User: How does this starting nanobody sit on its target, a hydantoinase B/oxoprolinase domain-containing protein from Pseudomonadota?

Target: MRRTRGHPLGDGLNHGNAPISTATIPPLEILEAAYPIKFREWSLRQDSGGVGENRGGLGAVYEIELLEEEAKAFIFGERSKFAPPGVVGGGDGALNKFSYEHQNEFKSPPLASKMVNISLFKGQAVRLETPGGGGYGKAYKRKIDSVLNDVKLEYISSALASSEYGVVINEEGEVDEGKTFASRKKIRQTR

Starting design: QVQLQESGGGLVQAGGSLRLSCAASGSTSGIIISGWYRQAPGKEREFVAAIVGGILFLYADSVKGRFTISRDNAKNTVYLQMNSLKPEDTAVYYCAVYRYGRDSGTYWGQGTQVTVSS

Predicted structure:
């Protein structure tokens, strides 16, 4: 499993966690043969890296379905309470998040500091969303081509590219240079 | 690479208890599944218990209510508390972990013998 190890060079101070290629997907059939579980999702966590001139590394999403009739999920609500901080004007990385499936929707533990013992039944899942790394430097200084590449790789959403990086991408998937220039000028003046 | 060392096996009377330990060393970051398997003479290796993602606790039906898996993250050690032991629990017990990321895969210990006399 190498999705948490894949990260762009120069982005993320520790662990980009981005998959380098599609070959980074783990051999899930081996895991599912050895354990009574099924992986519904094992992917990069979009928008989880702190914004910045150099983006923080991405976290991962694991969604694991129980194939056993019953199991216990034992969750510490206080885990990873602090976001990996940004530096030199960079944004913080996303926090760790645990959730579990109940009645066809995911719920989080009600108290962050309290340990919770939850019964899961066959067909229900737990969802683990791991932290992103902190960013370095002001987001509007990130190379536009790097932001576009981040969007193409789904490391960041087009909404985040616009709101934090000031990079406007049109319907054709190309940078709108005029709107980008105006947006970055406005961001620089207010941040 | 992950190296696993089991300990705590031995001979015990039926109804007794044992606690197995599995100490992990080497590249232990990225371990997402830790567990125990066992193999009796002439039988296939079978699942006993596992912790998935640090939060999901799984047990084989044959050991539910008698065995408890736990983990001490500070020591990189996984435990199997085995209570109310039966002769049918006699086996070599193996620790196994699955590590994701660099050098992903399943790593196995050497095994520790558990013998339950009637």
């Amino acid at each position: 499993m190498r999705r948490t190890r894949g990260h762009p060079l120069g982005d993320g101070l520790n662990h980009g966690n981005a998959p380098i290629s599609t070959a980074t997907i783990p051999p899930l059939e081996i895991l599912e043969a050895a354990y009574p579980i099924k992986f519904r999702e094992w992917s990069l966590r979009q928008d989880s890296g702190g914004v910045g001139e150099n983006r923080g590394g991405l976290g991962a999403v694991y969604e694991i379905e129980l194939l056993e009739e019953e199991a216990k999920a034992f969750i510490f609500g206080e885990r990873s309470k602090f976001a990996p901080p940004g530096v030199v004007g960079g944004g913080d990385g996303a926090l760790n998040k645990f959730s579990y499936e109940h009645q066809n929707e995911f719920k989080s533990p009600p108290l962050a500091s309290k340990m919770v013992n939850i019964s899961l039944f066959k067909g229900q899942a737990v969802r683990l969303e791991t932290p992103g790394g902190g960013g370095y430097g002001k987001a509007y200084k990130r190379k536009i081509d790097s932001v576009l590449n981040d969007v193409k790789l789904e490391y960041i959403s087009s909404a985040l590219a616009s709101s934090e990086y000031g990079v406007v991408i049109n319907e054709e998937g190309e940078v709108d240079e005029g709107k980008t220039f105006a947006s970055r000028k406005k961001i620089r003046q207010t941040r | 690479q992950v190296q696993l060392q089991e300990s705590g096996g031995g001979l015990v009377q039926a109804g007794g208890s044992l606690r197995l330990s599995c100490a992990a060393s080497g590249s232990t970051s990225g371990i997402i599944i830790s567990g125990w398997y066992r193999q009796a003479p002439g039988k296939e290796r079978e699942f006993v218990a596992a912790i998935v993602g640090g939060i999901l606790f799984l047990y084989a039906d044959s050991v539910k209510g008698r065995f408890t898996i736990s983990r001490d993250n500070a020591k990189n050690t996984v435990y199997l508390q085995m209570n109310s032991l039966k002769p049918e629990d006699t086996a070599v017990y193996y620790c196994a972990v699955y590590r994701y990321g660099r050098d992903s895969g399943t790593y196995w210990g050497q095994g520790t013998q558990v013998t339950v006399s009637s």

Expert: Every structure and binding outcome here is computed rather than measured. Numbering is sequential along each chain, not an antibody scheme.

The binder's CDR2 loop lies along a target strand, with backbone hydrogen bonds from its Ile55 and Phe57 to target Phe74 and Lys72. Binder Ile33, Tyr37, Phe47 and Ala50 surround target Tyr35, and binder Leu58 rests on target Pro36. Binder Ile32 and Tyr100 meet target Trp42, while binder Tyr98 leans on target Leu31. The binder's framework adds a salt bridge from Lys64 to target Glu68. This design is the first incumbent, the best so far against which a variant is judged.

User: What happens on mutating the binder's isoleucine 32 to leucine, isoleucine 33 to aspartate and tyrosine 100 to phenylalanine?

Expert: The variant is predicted to diminish binding sharply. It cannot be placed reliably, so its contacts are unknown. The original side chains meet target Trp42 and Tyr35. Putting aspartate's charge against the Tyr35 ring is plausibly costly, but no mutation is isolated here.

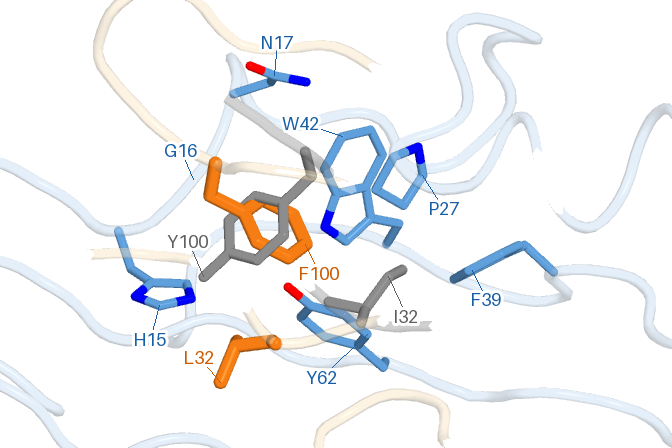
Tyrosine 100 to phenylalanine and isoleucine 32 to leucine near target Trp42 and Tyr62, with old side chains gray, new ones orange and target residues blue. The close-ups each come from a single predicted structure, whose polar contacts are dashed; some don't hold up in repeat predictions, and the text doesn't count them.

User: And serine 104 to valine?

Expert: Predicted binding is essentially unchanged, so the incumbent stays. This CDR3 serine has no lasting contact, and valine only grazes target Pro26, probably burying too little surface to matter.

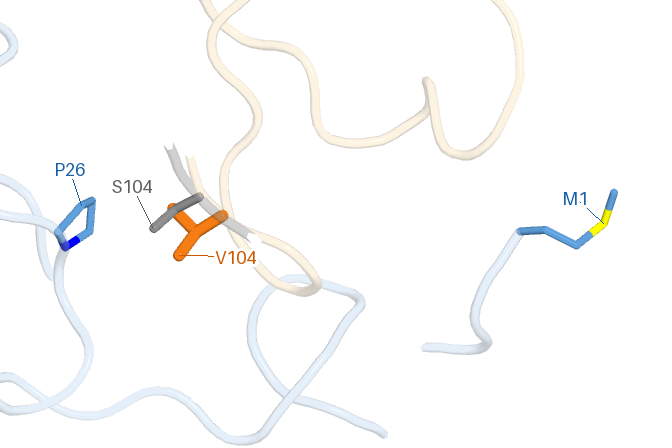
Serine 104 to valine, with target Met1 and Pro26.

User: What about isoleucine 32 to glutamine?

Expert: The modelled interface deteriorates, and the mutation is dropped. Isoleucine lies against target Trp42, whereas the glutamine variant has no dependable pose. A polar amide is presumably a poorer partner for that broad ring.

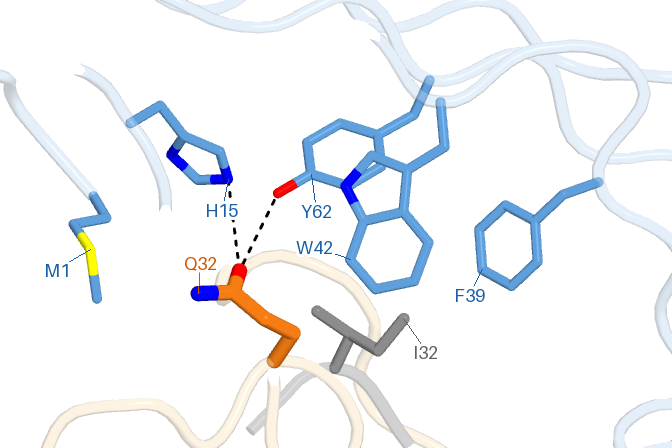
Isoleucine 32 to glutamine beside target Phe39, Trp42 and Tyr62.

User: How about tyrosine 98 to phenylalanine, tyrosine 100 to leucine and serine 104 to threonine?

Expert: The modelled interface holds about level, leaving the incumbent in place. Binder Phe98 keeps target Leu31 and adds Tyr35; binder Leu100 keeps target Trp42 and adds Tyr62. The threonine brushes Trp42, and binder Ile32 gains target Phe39. Touching more residues evidently need not improve a design.

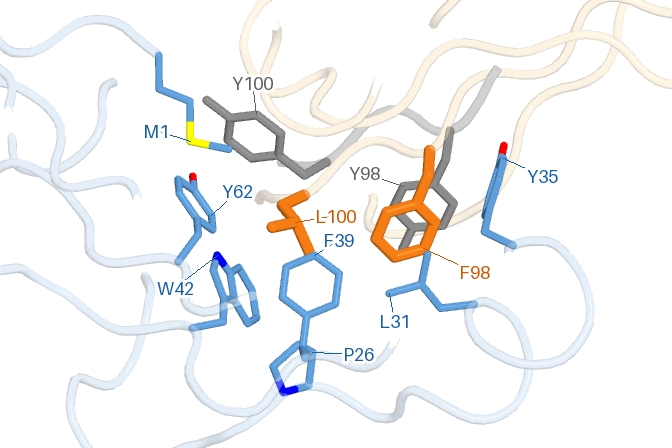
Tyrosine 100 to leucine and tyrosine 98 to phenylalanine among target Leu31, Tyr35, Trp42 and Tyr62.

User: What do serine 29 to aspartate, isoleucine 55 to valine and tyrosine 98 to phenylalanine do?

Expert: Together they are predicted to boost binding, and this variant becomes the incumbent. The pose shifts. Binder Val55 keeps the backbone bond to target Phe74 and stays against target Phe98 and Leu128, while giving up Ile75 and Val126. The binder's own Phe98 now reaches target Trp42 as well as Leu31. Binder position 29 makes no steady contact either way. Trimming two side chains may let the binder settle better, though the credit cannot be divided.

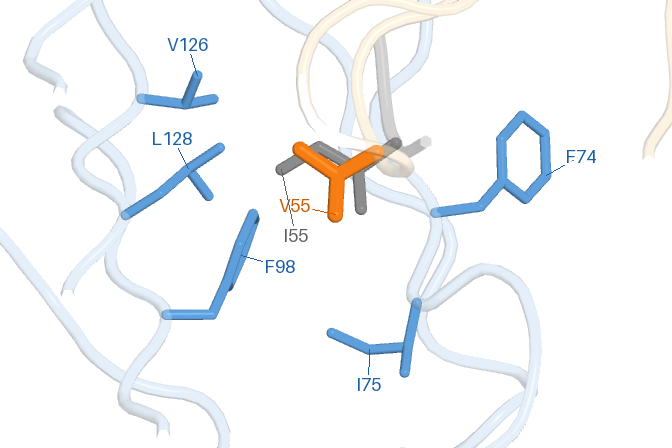
Isoleucine 55 to valine near target Phe74, Phe98, Val126 and Leu128.

User: And leucine 58 to methionine?

Expert: This is predicted to diminish binding and is not kept. The longer CDR2 side chain reaches beyond target Pro36 to Ile37, Leu66 and Ala71, but the binder moves. Its Phe47 trades target Tyr35 for Pro36, and its Lys64 loses the salt bridge. Those losses may outweigh the extra hydrophobic contact.

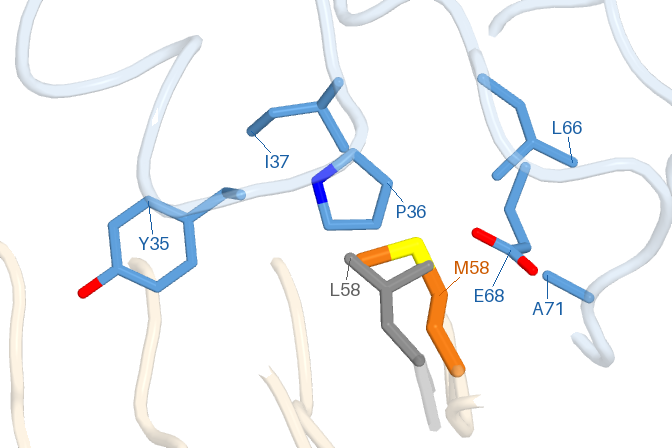
Leucine 58 to methionine among target Pro36, Ile37, Leu66 and Ala71.

User: What about aspartate 29 to serine, glycine 53 to leucine and tyrosine 100 to leucine?

Expert: There is little change in predicted binding, and the incumbent stands. Binder Leu53 reaches target Tyr62, Ile64 and Leu128, but binder Ile32 and Val55 lose Tyr62 and Leu128 respectively. Binder Leu100 keeps target Trp42 and swaps Pro26 for His15, while the serine stays free of steady contacts. Gains and losses may cancel.

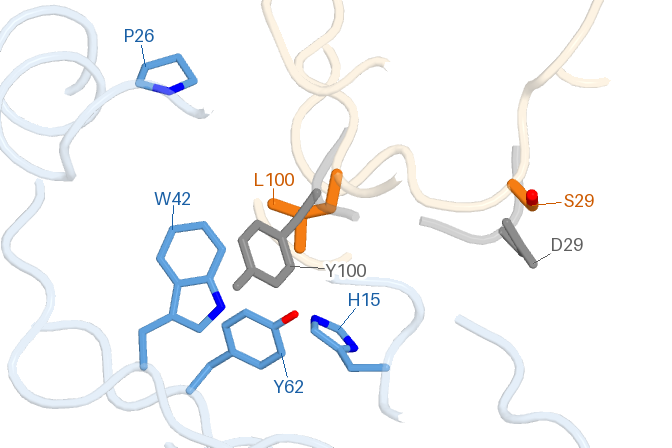
Tyrosine 100 to leucine and aspartate 29 to serine, with target His15, Pro26 and Trp42.

User: Suppose we change valine 52 to tyrosine, phenylalanine 57 to lysine and leucine 58 to tyrosine?

Expert: The modelled interface deteriorates severely, with no trustworthy pose. In the incumbent, which stays, these CDR2 residues rest on target Ile37, Phe74 and Pro36 respectively. Two bulky rings could crowd that surface, and lysine removes an aromatic partner for Phe74, but the cause is unresolved.

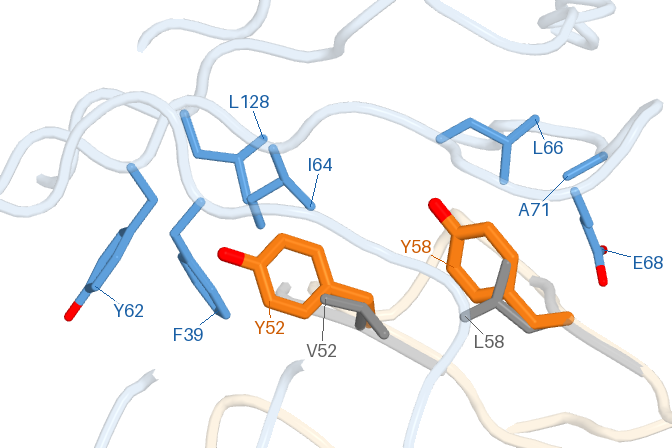
Leucine 58 to tyrosine and valine 52 to tyrosine, laid onto the earlier design's pose near target Ile64, Leu66 and Glu68.

User: And valine 55 to isoleucine, tyrosine 100 to arginine and threonine 106 to aspartate?

Expert: That combination is predicted to diminish binding and is set aside. Binder Ile55 regains target Val126, and binder Arg100 stays on target Trp42, swaps Pro26 for Gly16 and hydrogen-bonds to Tyr62. The aspartate skims target Ile30. These contacts do not explain the decline, although new charges near nonpolar surface could carry a cost.

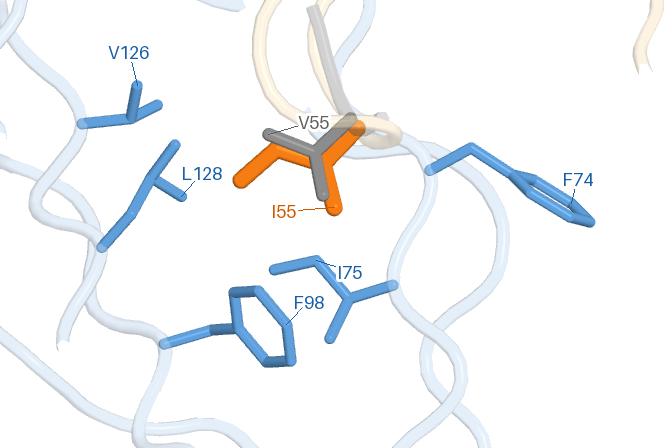
Valine 55 to isoleucine beside target Phe74, Phe98, Val126 and Leu128.

User: What comes of alanine 50 to isoleucine, leucine 58 to tyrosine and phenylalanine 98 to valine?

Expert: They are predicted to diminish binding greatly, so none is kept. Binder Ile50 still meets target Tyr35, and binder Tyr58 spreads from target Pro36 to Leu66, Glu70 and Ala71. The smaller Val98 retains target Leu31 but loses Trp42. The pose shifts and the salt bridge breaks, suggesting that added CDR2 bulk pushes the binder out of its seat.

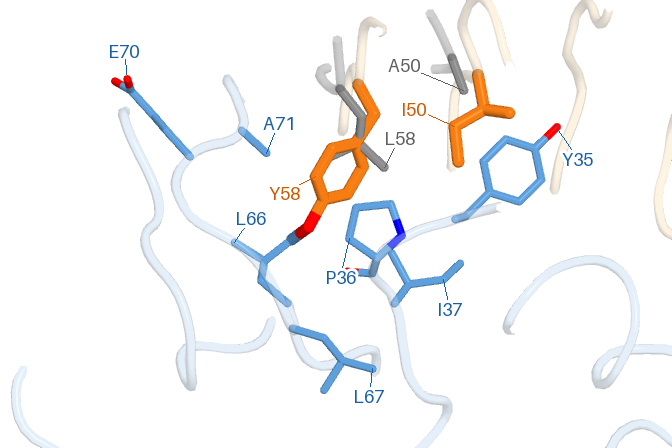
Leucine 58 to tyrosine and alanine 50 to isoleucine near target Tyr35, Pro36, Leu66 and Glu70.

User: How about glycine 54 to asparagine, tyrosine 59 to histidine and tyrosine 100 to valine?

Expert: The modelled interface is about as good as before, so the incumbent remains. Binder positions 54 and 59 still only graze target Phe74 and Glu68, which may explain their tolerance here. Binder Val100 keeps target Trp42 and exchanges Pro26 for His15, again suggesting that this position needs no aromatic ring.

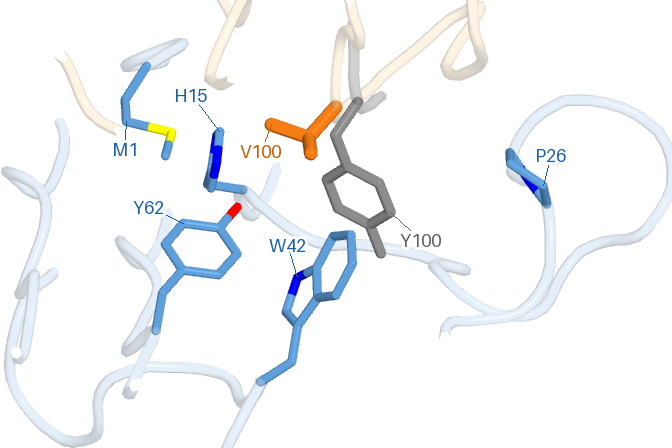
Tyrosine 100 to valine, with target His15, Pro26 and Trp42.

User: And valine 52 to isoleucine?

Expert: The modelled interface deteriorates, and valine stays. Either side chain contacts target Ile37, but with isoleucine the salt bridge disappears, even as binder Phe47 gains target Pro36. There may be little room here for even one extra carbon.

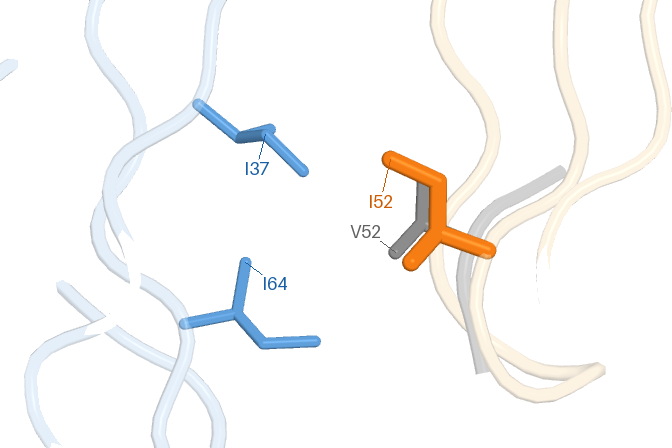
Valine 52 to isoleucine beside target Ile37 and Ile64.

User: What about glycine 54 to proline, leucine 58 to isoleucine and tyrosine 59 to phenylalanine?

Expert: These are predicted to diminish binding and are discarded. The proline and phenylalanine make only glancing contacts, while binder Ile58 extends from target Pro36 to Leu66, Glu68 and Ala71. As with methionine there, the pose moves, binder Phe47 leaves target Tyr35 and the salt bridge goes. Binder Ile32 also loses target Tyr62. The resemblance points to position 58, though proline's rigidity could contribute.

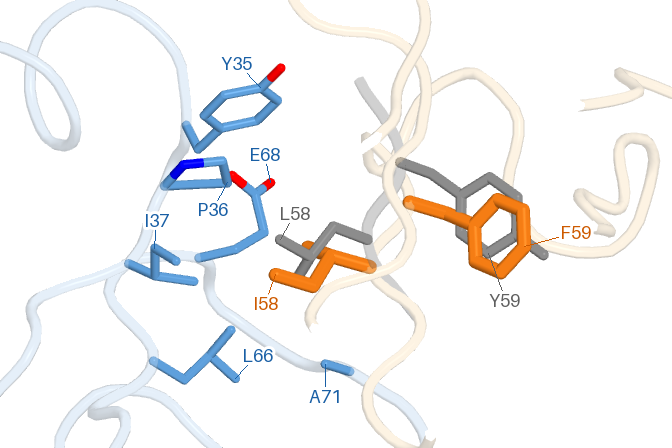
Leucine 58 to isoleucine and tyrosine 59 to phenylalanine near target Pro36, Leu66, Glu68 and Ala71.

User: What does isoleucine 33 to valine do?

Expert: It is predicted to diminish binding, so the incumbent holds. The CDR1 isoleucine spans target Leu31 and Tyr35, but the shorter valine reaches only Tyr35. A new salt bridge from binder Asp29 to target Arg2 apparently fails to compensate.

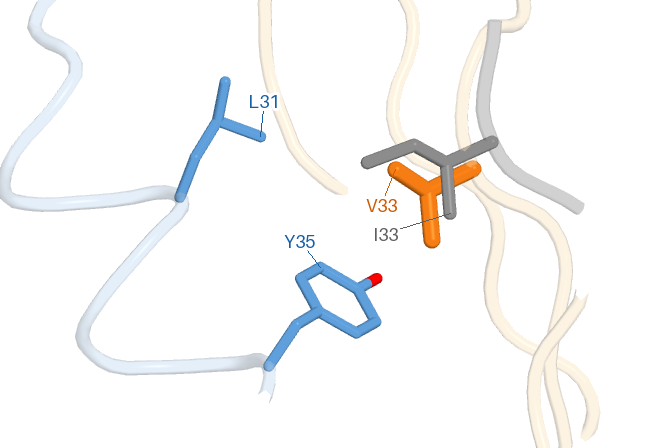
Isoleucine 33 to valine, with target Leu31 and Tyr35.

User: And glycine 53 to serine, phenylalanine 98 to valine and tyrosine 100 to isoleucine?

Expert: With these, the modelled interface deteriorates, and the variant is dropped. Binder Ser53 only brushes target Ile64 and Leu128, and binder Ile100 preserves the contacts with target Pro26 and Trp42. Binder Val98 keeps target Leu31 but trades Trp42 for Tyr35. Losing the ring at 98 is a plausible cause, despite new CDR3 contacts with target Thr24.

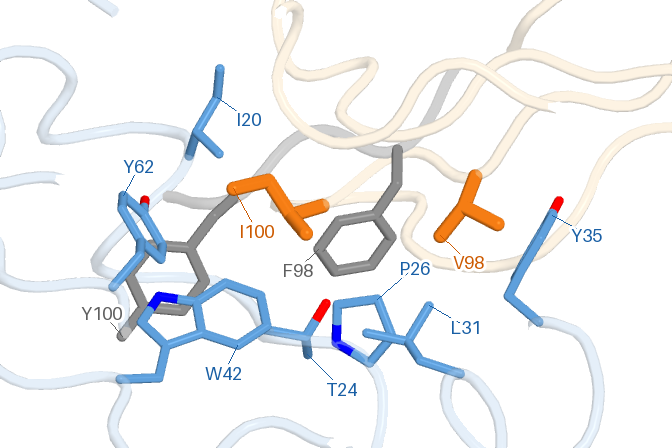
Tyrosine 100 to isoleucine and phenylalanine 98 to valine among target Pro26, Leu31, Tyr35 and Trp42.

User: How about glycine 53 to proline, leucine 56 to isoleucine and arginine 102 to tyrosine?

Expert: This variant is predicted to diminish binding drastically, and no reliable pose emerges. In the retained incumbent, these residues touch the target lightly at most, so lost contacts explain little. Proline or a beta-branched isoleucine might distort CDR2 where it pairs with the target strand.

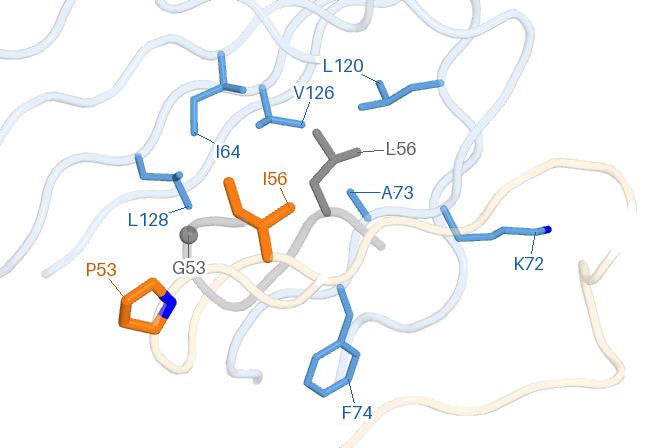
Leucine 56 to isoleucine and glycine 53 to proline near target Ile64, Lys72, Phe74 and Leu128.

User: What about glycine 53 to isoleucine?

Expert: The modelled interface improves, making this the incumbent. Glycine scarcely reaches target Leu128, whereas isoleucine nestles against target Tyr62, Ile64 and Leu128. Covering that hydrophobic patch probably outweighs binder Val55 losing Leu128. Leucine reaches the same patch without a net gain, which may reflect either its shape or its accompanying mutations.

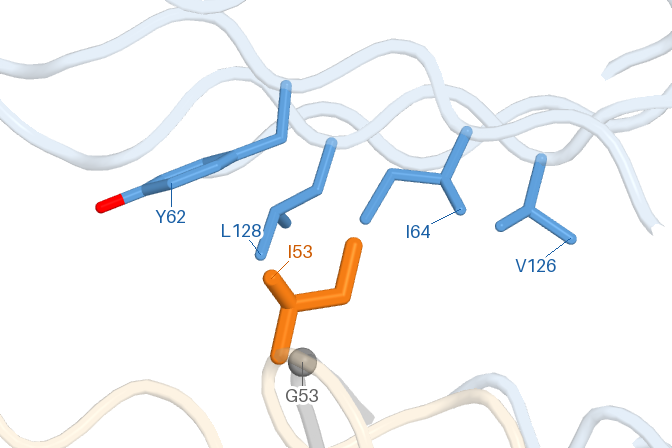
Glycine 53 to isoleucine among target Tyr62, Ile64 and Leu128.

User: And isoleucine 33 to valine, phenylalanine 57 to tyrosine and tyrosine 100 to glutamine?

Expert: The combination is predicted to boost binding and is carried forward. Binder Gln100 gives up target His15 and Ile20, stays against Gly16 and Trp42, and hydrogen-bonds to Trp42 and Tyr62. Binder Tyr57 preserves the backbone bond to target Lys72 and the contact with Phe74. Binder Val33, unfavorable alone earlier, here reaches both target Leu31 and Tyr35, and binder Phe98 gains target Ile30. The amide's hydrogen bonds are an appealing explanation, but no variant isolates them.

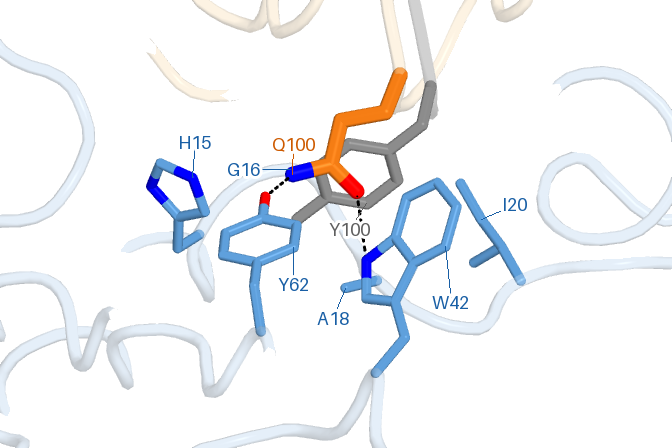
Tyrosine 100 to glutamine near target Gly16, Trp42 and Tyr62.

User: Which design comes out best overall?

Expert: The present incumbent, whose modelled interface is confident and far better than the starting one. It carries the new residues Asp29, Val33, Ile53, Val55, Tyr57, Phe98 and Gln100.

Final design: QVQLQESGGGLVQAGGSLRLSCAASGSTDGIIVSGWYRQAPGKEREFVAAIVIGVLYLYADSVKGRFTISRDNAKNTVYLQMNSLKPEDTAVYYCAVFRQGRDSGTYWGQGTQVTVSS

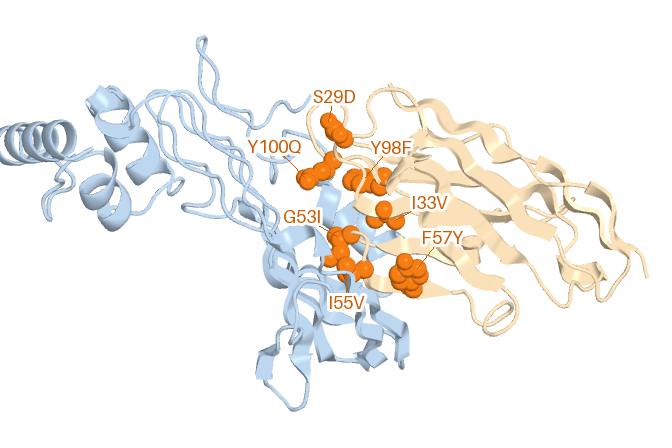
The whole final complex, with the target pale blue, the binder pale orange and side chains that differ from the start as orange spheres.

User: So what does this target want from a binder?

Expert: The predictions favor a closely fitted, largely hydrophobic CDR2. Binder positions 55 and 57 hold backbone bonds to target Phe74 and Lys72, with an aromatic ring at 57 lying on Phe74. Isoleucine at 53, covering target Tyr62, Ile64 and Leu128, is the only gain traced to a single mutation.

Around target Tyr35 and Pro36, the favored binder keeps aromatic Tyr37 and Phe47, small Ala50, Leu58 and an aliphatic residue at 33. Binder Ile32 supplies a nonpolar partner for target Trp42, and a ring at binder position 98 covers the target helix around Leu31. Position 100 is more permissive, with glutamine offering hydrogen bonds in the best combination.

The predictions disfavor glutamine at 32, extra bulk at 52 and replacing Leu58. Aspartate at 33, valine at 98 and proline in CDR2 are suspect too, though seen only alongside other mutations. Every variant seen to lose the salt bridge from binder Lys64 to target Glu68 fares worse, so the predictions favor added contact that leaves this pairing intact.